User: What surface of the DivIVA domain-containing protein from Microbacterium does this 94-residue minibinder cover?

Target: MRSGDIRLKQFGEGPTGLFRFFSERFQADEVDEFLEQCARSLEAGERGFANAPLRGDDIVVKQFRYTRVGRGYDPDEVDDYLDEIVVALREYEMPTEAAEA

Starting binder: SKELERLLKELKEALDELIEFAEKHPDDEDLIEAVGFIIRLGRRAPKMDARTAEVLGNKIKEILNEVAEEFPEIKGLIERIKRLVDKVVEVVAQ

Backbone model:
């Protein structure tokens, strides 16, 4: 996975089944803004810079607002893609034996 | 796994109680955030790696500690959810 792939990613608008657990979708604008931060973080890793905006763990704990109107993304598709980004970012991070806190 | 499915069913039951409480406090950011992350854990746990489960589990417990301080009346529910989260993370890490 490369930073350019993140910028080209497209998501579906949400679940269509009767048995979905979530009737709402993630706000598309918030997801798009966060993915740009992910792309910059991955690009920093690719170029050997130490100033990535996000670490993989920051992605794990990101919560998006649900939308009632306007453009929204399927939460499962977003979360699946974010899991891929977490793995990719971790490849550039220094190992830690204990939590950095 | 059957153990994970059982734990996730118990977690959903406790989550439903938390959601009912959260509906009484619709503007509370800690309750909204806790519900959202617990939903994510329940949905993602079957395919989650150990590190991600630990990170998410720790975040959930951090928020739940804040919720318990704000709402002592649901401390028992919060402790039950924290125990279920720990068990889910443990099973995922196996």
């Amino acid at each position: 996975m490369r930073s350019g792939d993140i910028r080209l990613k497209q998501f579906g608008e949400g679940p269509t089944g009767l048995f979905r657990f979530f009737s709402e979708r993630f706000q598309a604008d918030e997801v798009d803004e966060f993915l740009e931060q992910c792309a910059r973080s991955l690009e920093a890793g690719e170029r050997g810079f130490a100033n990535a905006p996000l670490r993989g763990d920051d992605i794990v704990v990101k919560q998006f607002r649900y939308t009632r109107v306007g453009r929204g993304y399927d939460p499962d598709e977003v979360d699946d893609y974010l899991d891929e980004i977490v793995v990719a970012l971790r490849e550039y991070e220094m190992p830690t034996e204990a939590a950095e806190a | 796994s059957k153990e994970l499915e059982r734990l996730l069913k118990e977690l959903k039951e406790a989550l439903d109680e938390l959601i009912e409480f959260a509906e009484k406090h619709p503007d509370d950011e800690d309750l909204i955030e806790a519900v959202g992350f617990i939903i994510r854990l329940g949905r993602r746990a079957p395919k989650m790696d150990a590190r991600t489960a630990e990170v998410l589990g720790n975040k959930i417990k951090e928020i739940l500690n804040e919720v318990a301080e704000e709402f002592p009346e649901i401390k028992g529910l919060i402790e039950r959810i924290k125990r279920l989260v720990d068990k889910v993370v443990e099973v995922v890490a196996q």

Advisor: It covers an acidic helical face carrying target D76, D79, D80 and D83, a hydrophobic patch at V60 and V61, and the adjoining loop through K62 and Q63. The binder's second and third helices supply most contacts. All structures and binding changes here are computed, with nothing measured.

User: Does the binder's R44Y variant retain less affinity than the starting design?

Advisor: Yes, it is predicted to retain far less. R44, on helix 2, forms salt bridges with target D80 and D83 and rests against D79. The variant cannot be placed reliably, but losing a positive charge among these aspartates is a plausible cause.

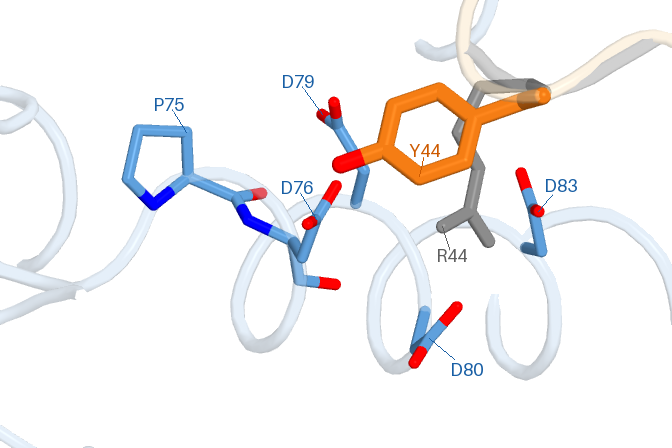
R44Y, overlaid on the earlier pose, near target D79, D80 and D83, with the old side chain gray, the new orange and target residues blue. Dashes in these pictures mark polar contacts in a single prediction; a bond that most other predictions lack is treated as absent in the text.

User: Assess whether K59E damages binding.

Advisor: It does; predicted binding suffers. K59, on binder helix 3, lies against target V61. Glutamate reverses the charge and leaves the docking uncertain, so its contacts offer no explanation.

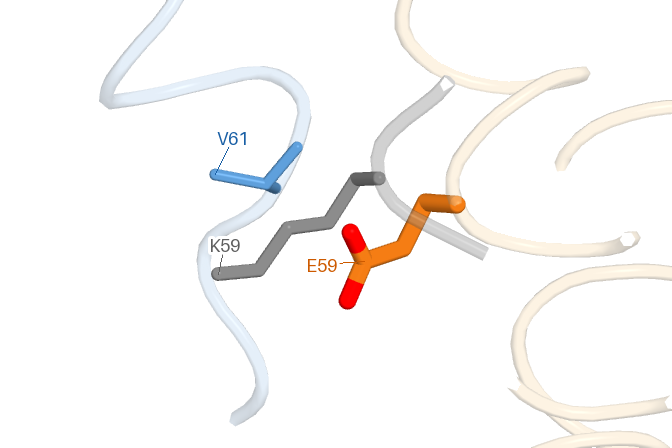
K59E beside target V61.

User: Is F37Y likely to hurt the interaction?

Advisor: No, the predicted interaction stays about the same. F37, on helix 2, sits against target V61, K62 and Q63. Tyrosine gives up the K62 contact but hydrogen-bonds to the V61 backbone, apparently an even trade. Phenylalanine stays.

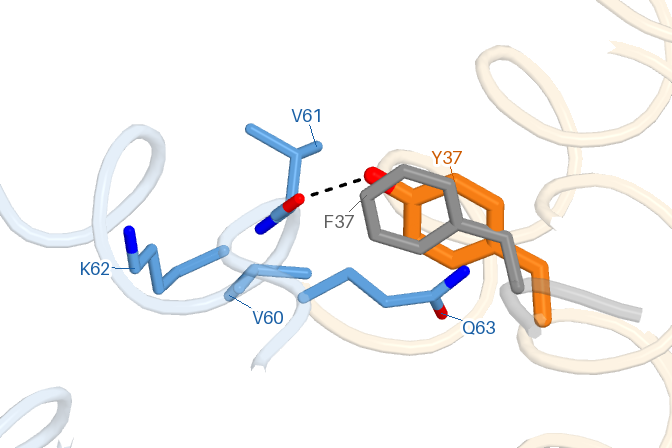
F37Y with target V61, K62 and Q63.

User: Would G36Y bind better or worse than the starting design?

Advisor: Better, in the prediction. Glycine on helix 2 only grazes target Q63. Tyrosine reaches F26, Q63 and Y66 and hydrogen-bonds to the F64 backbone, probably filling space that glycine leaves empty. This design becomes the current lead.

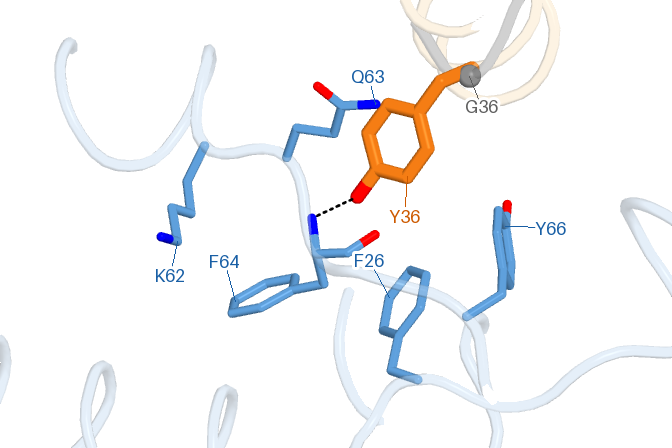
G36Y with target F26, Q63, F64 and Y66.

User: Say what R40L does to the interaction.

Advisor: It loosens the modelled interaction greatly. R40, on helix 2, hydrogen-bonds to the backbone of target V60 and K62 and pairs with D79. Leucine can do neither and only brushes V60 and D79. The binder shifts, and its R44 loses contact with target D76 and D80.

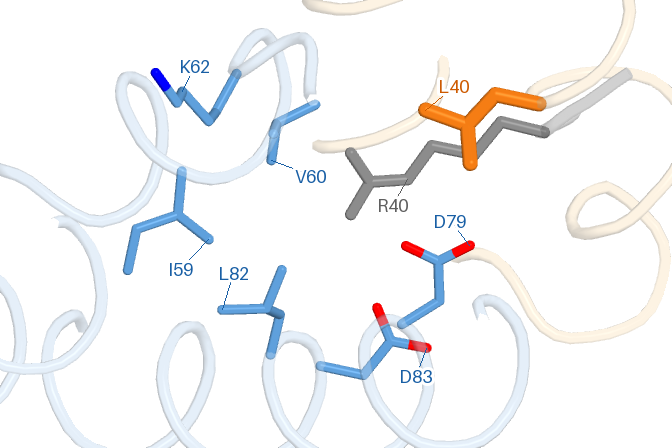
R40L with target V60, K62 and D79.

User: Will V55T+V67T let the binder engage more strongly?

Advisor: No, less strongly, by prediction. On helix 3, T55 keeps valine's contacts with target D57 and V60 and adds a hydrogen bond to D57. Position 67 makes no lasting target contact either way. Binder R51 gains a salt bridge to target E93, while R44 loses one to D76. Neither substitution can be blamed individually.

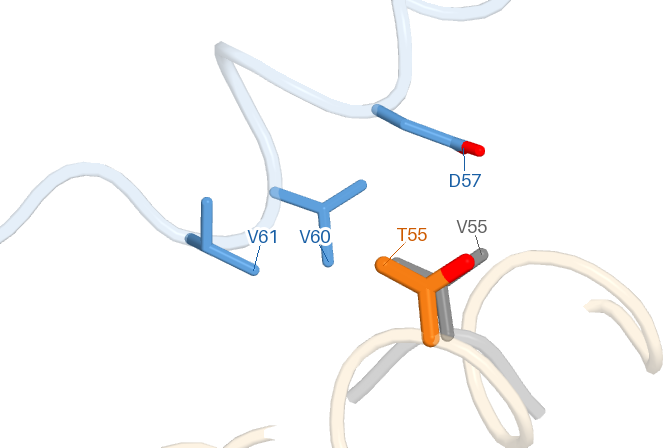
V55T with target D57, V60 and V61.

User: Does R43Y+R44H retain less affinity than the current lead?

Advisor: Yes, far less is predicted. In the lead, these helix 2 arginines together bridge to target D76, D79, D80 and D83. No dependable complex emerges with tyrosine and histidine, which probably cannot complement so much negative charge.

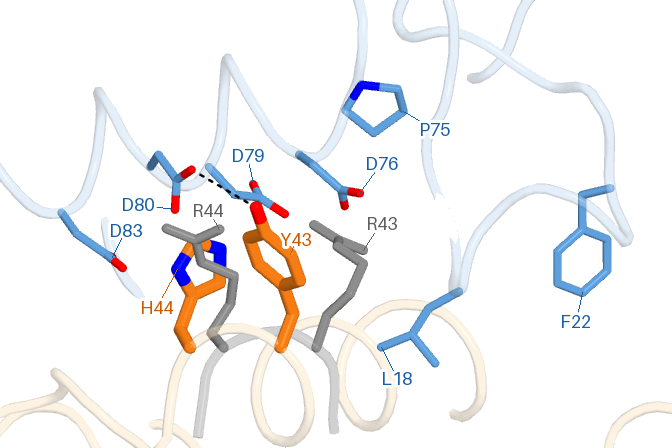
R43Y+R44H with target D76, D79, D80 and D83.

User: Assess whether K59S damages binding.

Advisor: It does; computed binding suffers badly. Short serine scarcely reaches target V61, where lysine rests. Binder Y36 also leaves target F26, Q63 and F64 for F21 and E24, so the disturbance extends well beyond the substitution.

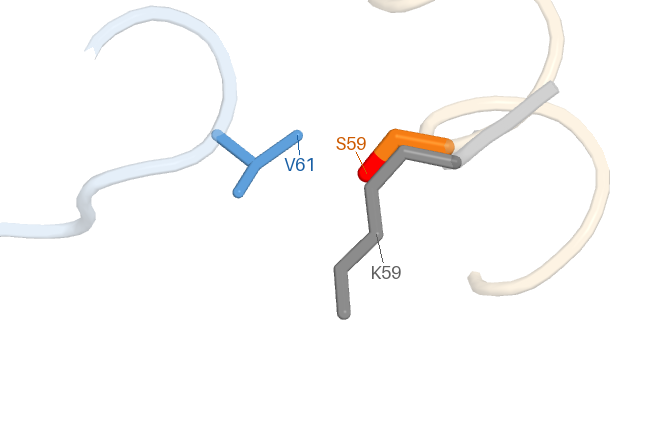
K59S beside target V61.

User: Is E23L likely to hurt the interaction?

Advisor: No, it is expected to stay about the same. Neither glutamate nor leucine at this helix 1 position keeps in contact with the target, which fits the neutral result. The substitution is not kept.

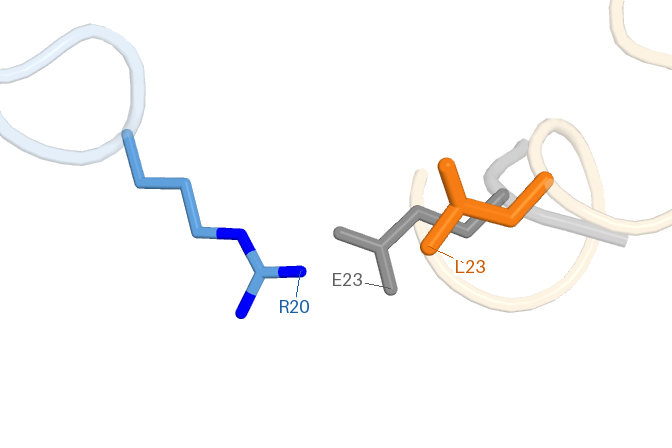
E23L with target R20.

User: Would K59M bind better or worse than the current lead?

Advisor: Much worse, in the prediction. Methionine lies against target V61 just as lysine does, so that contact does not explain the loss. With similar length but no charge, it suggests that lysine's positive tip matters.

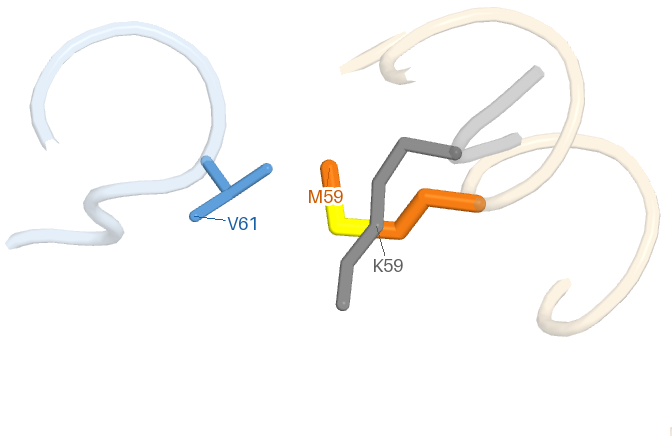
K59M beside target V61.

User: Say what Y36L+M48L does to the interaction.

Advisor: It loosens the predicted interaction sharply. Of tyrosine's partners, L36 keeps only target Y66, losing F26, Q63 and the F64 backbone bond. In the binder loop, L48 skims target D83, where methionine has no persistent contact. The binder moves, and F37 and R44 lose contacts too. Removing tyrosine is the likelier cause, though this pair cannot establish that.

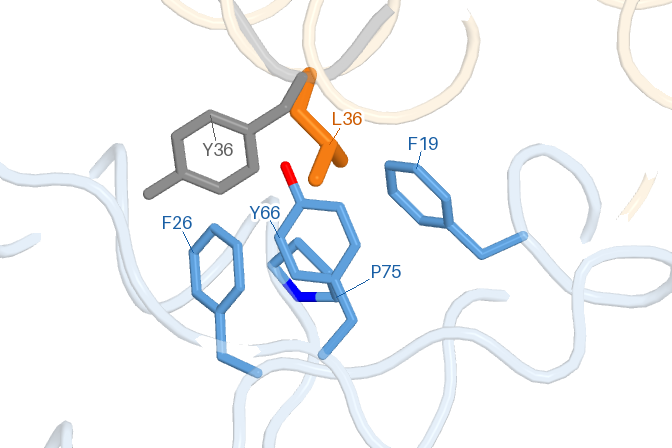
Y36L with target F26 and Y66, the old binder overlaid on the new pose.

User: Will F37D+R43N let the binder engage more strongly?

Advisor: No, far less strongly, as modelled. The pair removes the ring lying against target V61, K62 and Q63 and the charge paired with D76 and D79. Either loss could matter, and the variant has no trustworthy placement to help separate them.

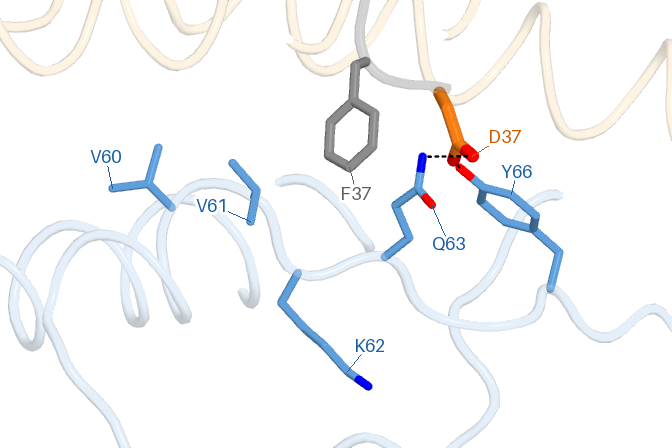
F37D with target V61, K62 and Q63.

User: Does Y36M retain less affinity than the current lead?

Advisor: Yes, much less is predicted. Methionine still touches target F26, Q63 and Y66 but lacks the hydrogen bond to the F64 backbone. Binder F37 also loses target K62, and R44 loses D76. Hydrophobic contact alone seems insufficient; tyrosine's rigid ring, its hydroxyl or both appear important.

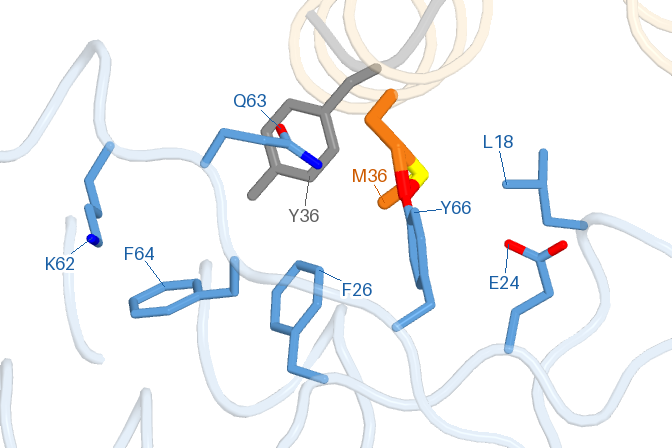
Y36M with target F26, Q63, F64 and Y66.

User: Assess whether K59R damages binding.

Advisor: It doesn't; predicted binding is stable. Arginine keeps the contact with target V61 and, unlike glutamate, serine or methionine, the positive charge. A long, basic side chain seems to suit this position, although no salt bridge appears. The lead keeps lysine.

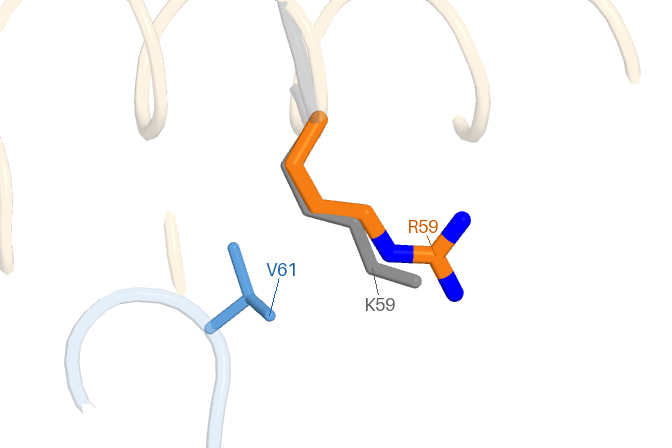
K59R beside target V61, the old binder overlaid on the new pose.

User: Is K59I likely to hurt the interaction?

Advisor: Yes, it is predicted to hurt severely. Isoleucine might seem a natural partner for target V61, yet the variant finds no convincing binding position. It is shorter than lysine, branched and uncharged, so the result fits the same inferred preference.

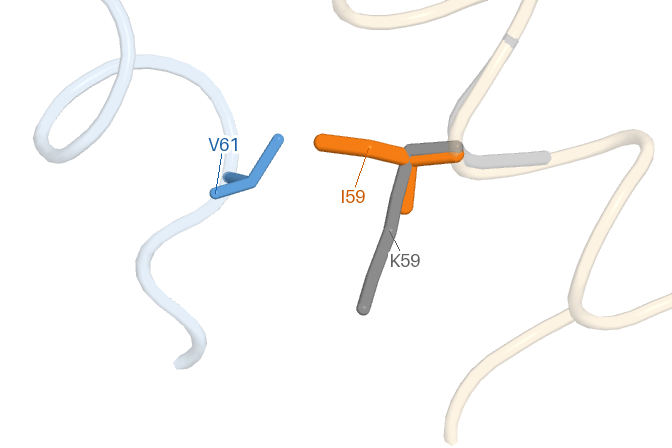
K59I beside target V61, the variant overlaid on the earlier pose.

User: Would M48Y+V55T bind better or worse than the current lead?

Advisor: Better, in the prediction, and it becomes the current lead. Y48 reaches from the loop to touch target D83 lightly. T55 again adds a hydrogen bond to target D57 while staying against V60, and binder R51 again pairs with target E93. Those gains also accompany the weaker V55T+V67T design, so the partner substitution seems to matter, but neither M48Y nor V55T is assessed alone.

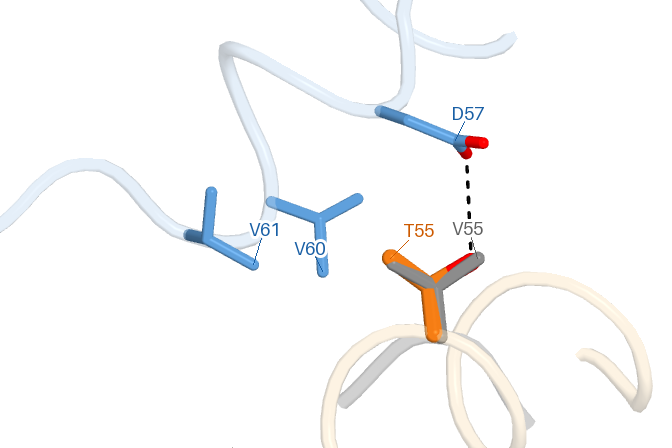
V55T with target D57, V60 and V61.

User: Say what I78V does to the interaction.

Advisor: Nothing notable; the modelled interaction holds. This helix 4 position sits away from the target with either side chain, and trimming a methyl group seems tolerated. Isoleucine stays.

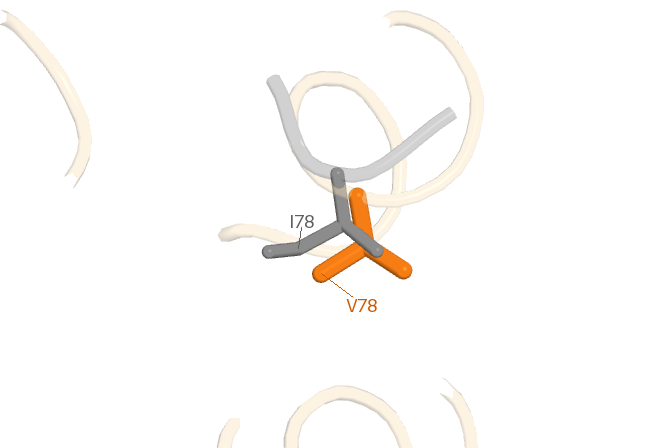
I78V, with no target residue close enough to draw.

User: Will F37Q let the binder engage more strongly?

Advisor: No, less strongly, by prediction. Glutamine hydrogen-bonds to the backbone of target V61 but loses the ring's packing against V61, K62 and Q63. Tyrosine makes the same bond without a penalty, suggesting that the aromatic ring is what counts.

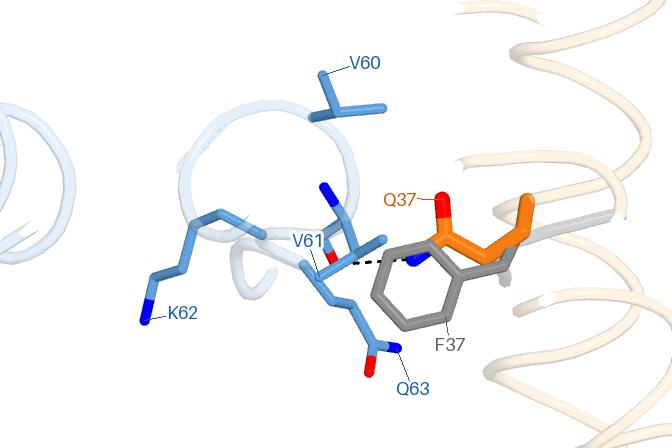
F37Q with target V61, K62 and Q63.

User: Does R40K retain less affinity than the current lead?

Advisor: No, it is predicted to hold more, and it becomes the current lead. Lysine keeps the hydrogen bond to the target V60 backbone but gives up K62 and D79, and binder R51 loses its salt bridge to target D57. These contacts do not explain the gain. Set beside leucine, the result suggests a need for a positively charged hydrogen-bond donor.

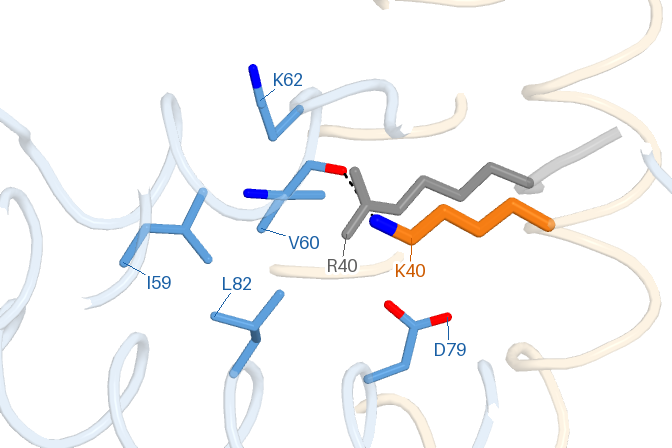
R40K with target V60, K62 and D79.

User: Which design is best overall?

Advisor: The one carrying G36Y+R40K+M48Y+V55T. It is predicted to bind far better than the start, with a confidently modelled interface.

Final binder: SKELERLLKELKEALDELIEFAEKHPDDEDLIEAVYFIIKLGRRAPKYDARTAETLGNKIKEILNEVAEEFPEIKGLIERIKRLVDKVVEVVAQ

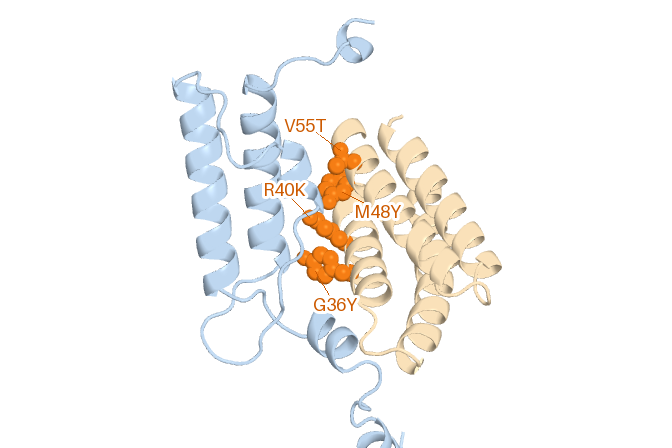
The final complex, with the target pale blue, the binder pale orange and side chains that differ from the start as orange spheres.

User: What does this target want from a binder?

Advisor: The predictions favor aromatic residues against the target loop: tyrosine at binder position 36, meeting Q63, Y66 and the F64 backbone, and phenylalanine or tyrosine at 37, beside V61 and Q63. They favor lysine at 40, bonding to the target V60 backbone, and arginines at 43 and 44 facing the aspartates from D76 to D83. Position 59 does best with lysine or arginine against target V61. Y48 and T55 are supported only as a pair.

Binder V35 on target F22, K47 on D80, and D49, R51 and T52 around R90 complete the modelled interface, though their preferences are untested.

The predictions argue against removing positive charge at 40, 59 or the 43 and 44 pair, and against non-aromatic side chains at 36 or 37. They also caution against choosing a residue merely because it adds a hydrogen bond or offers a hydrophobic match.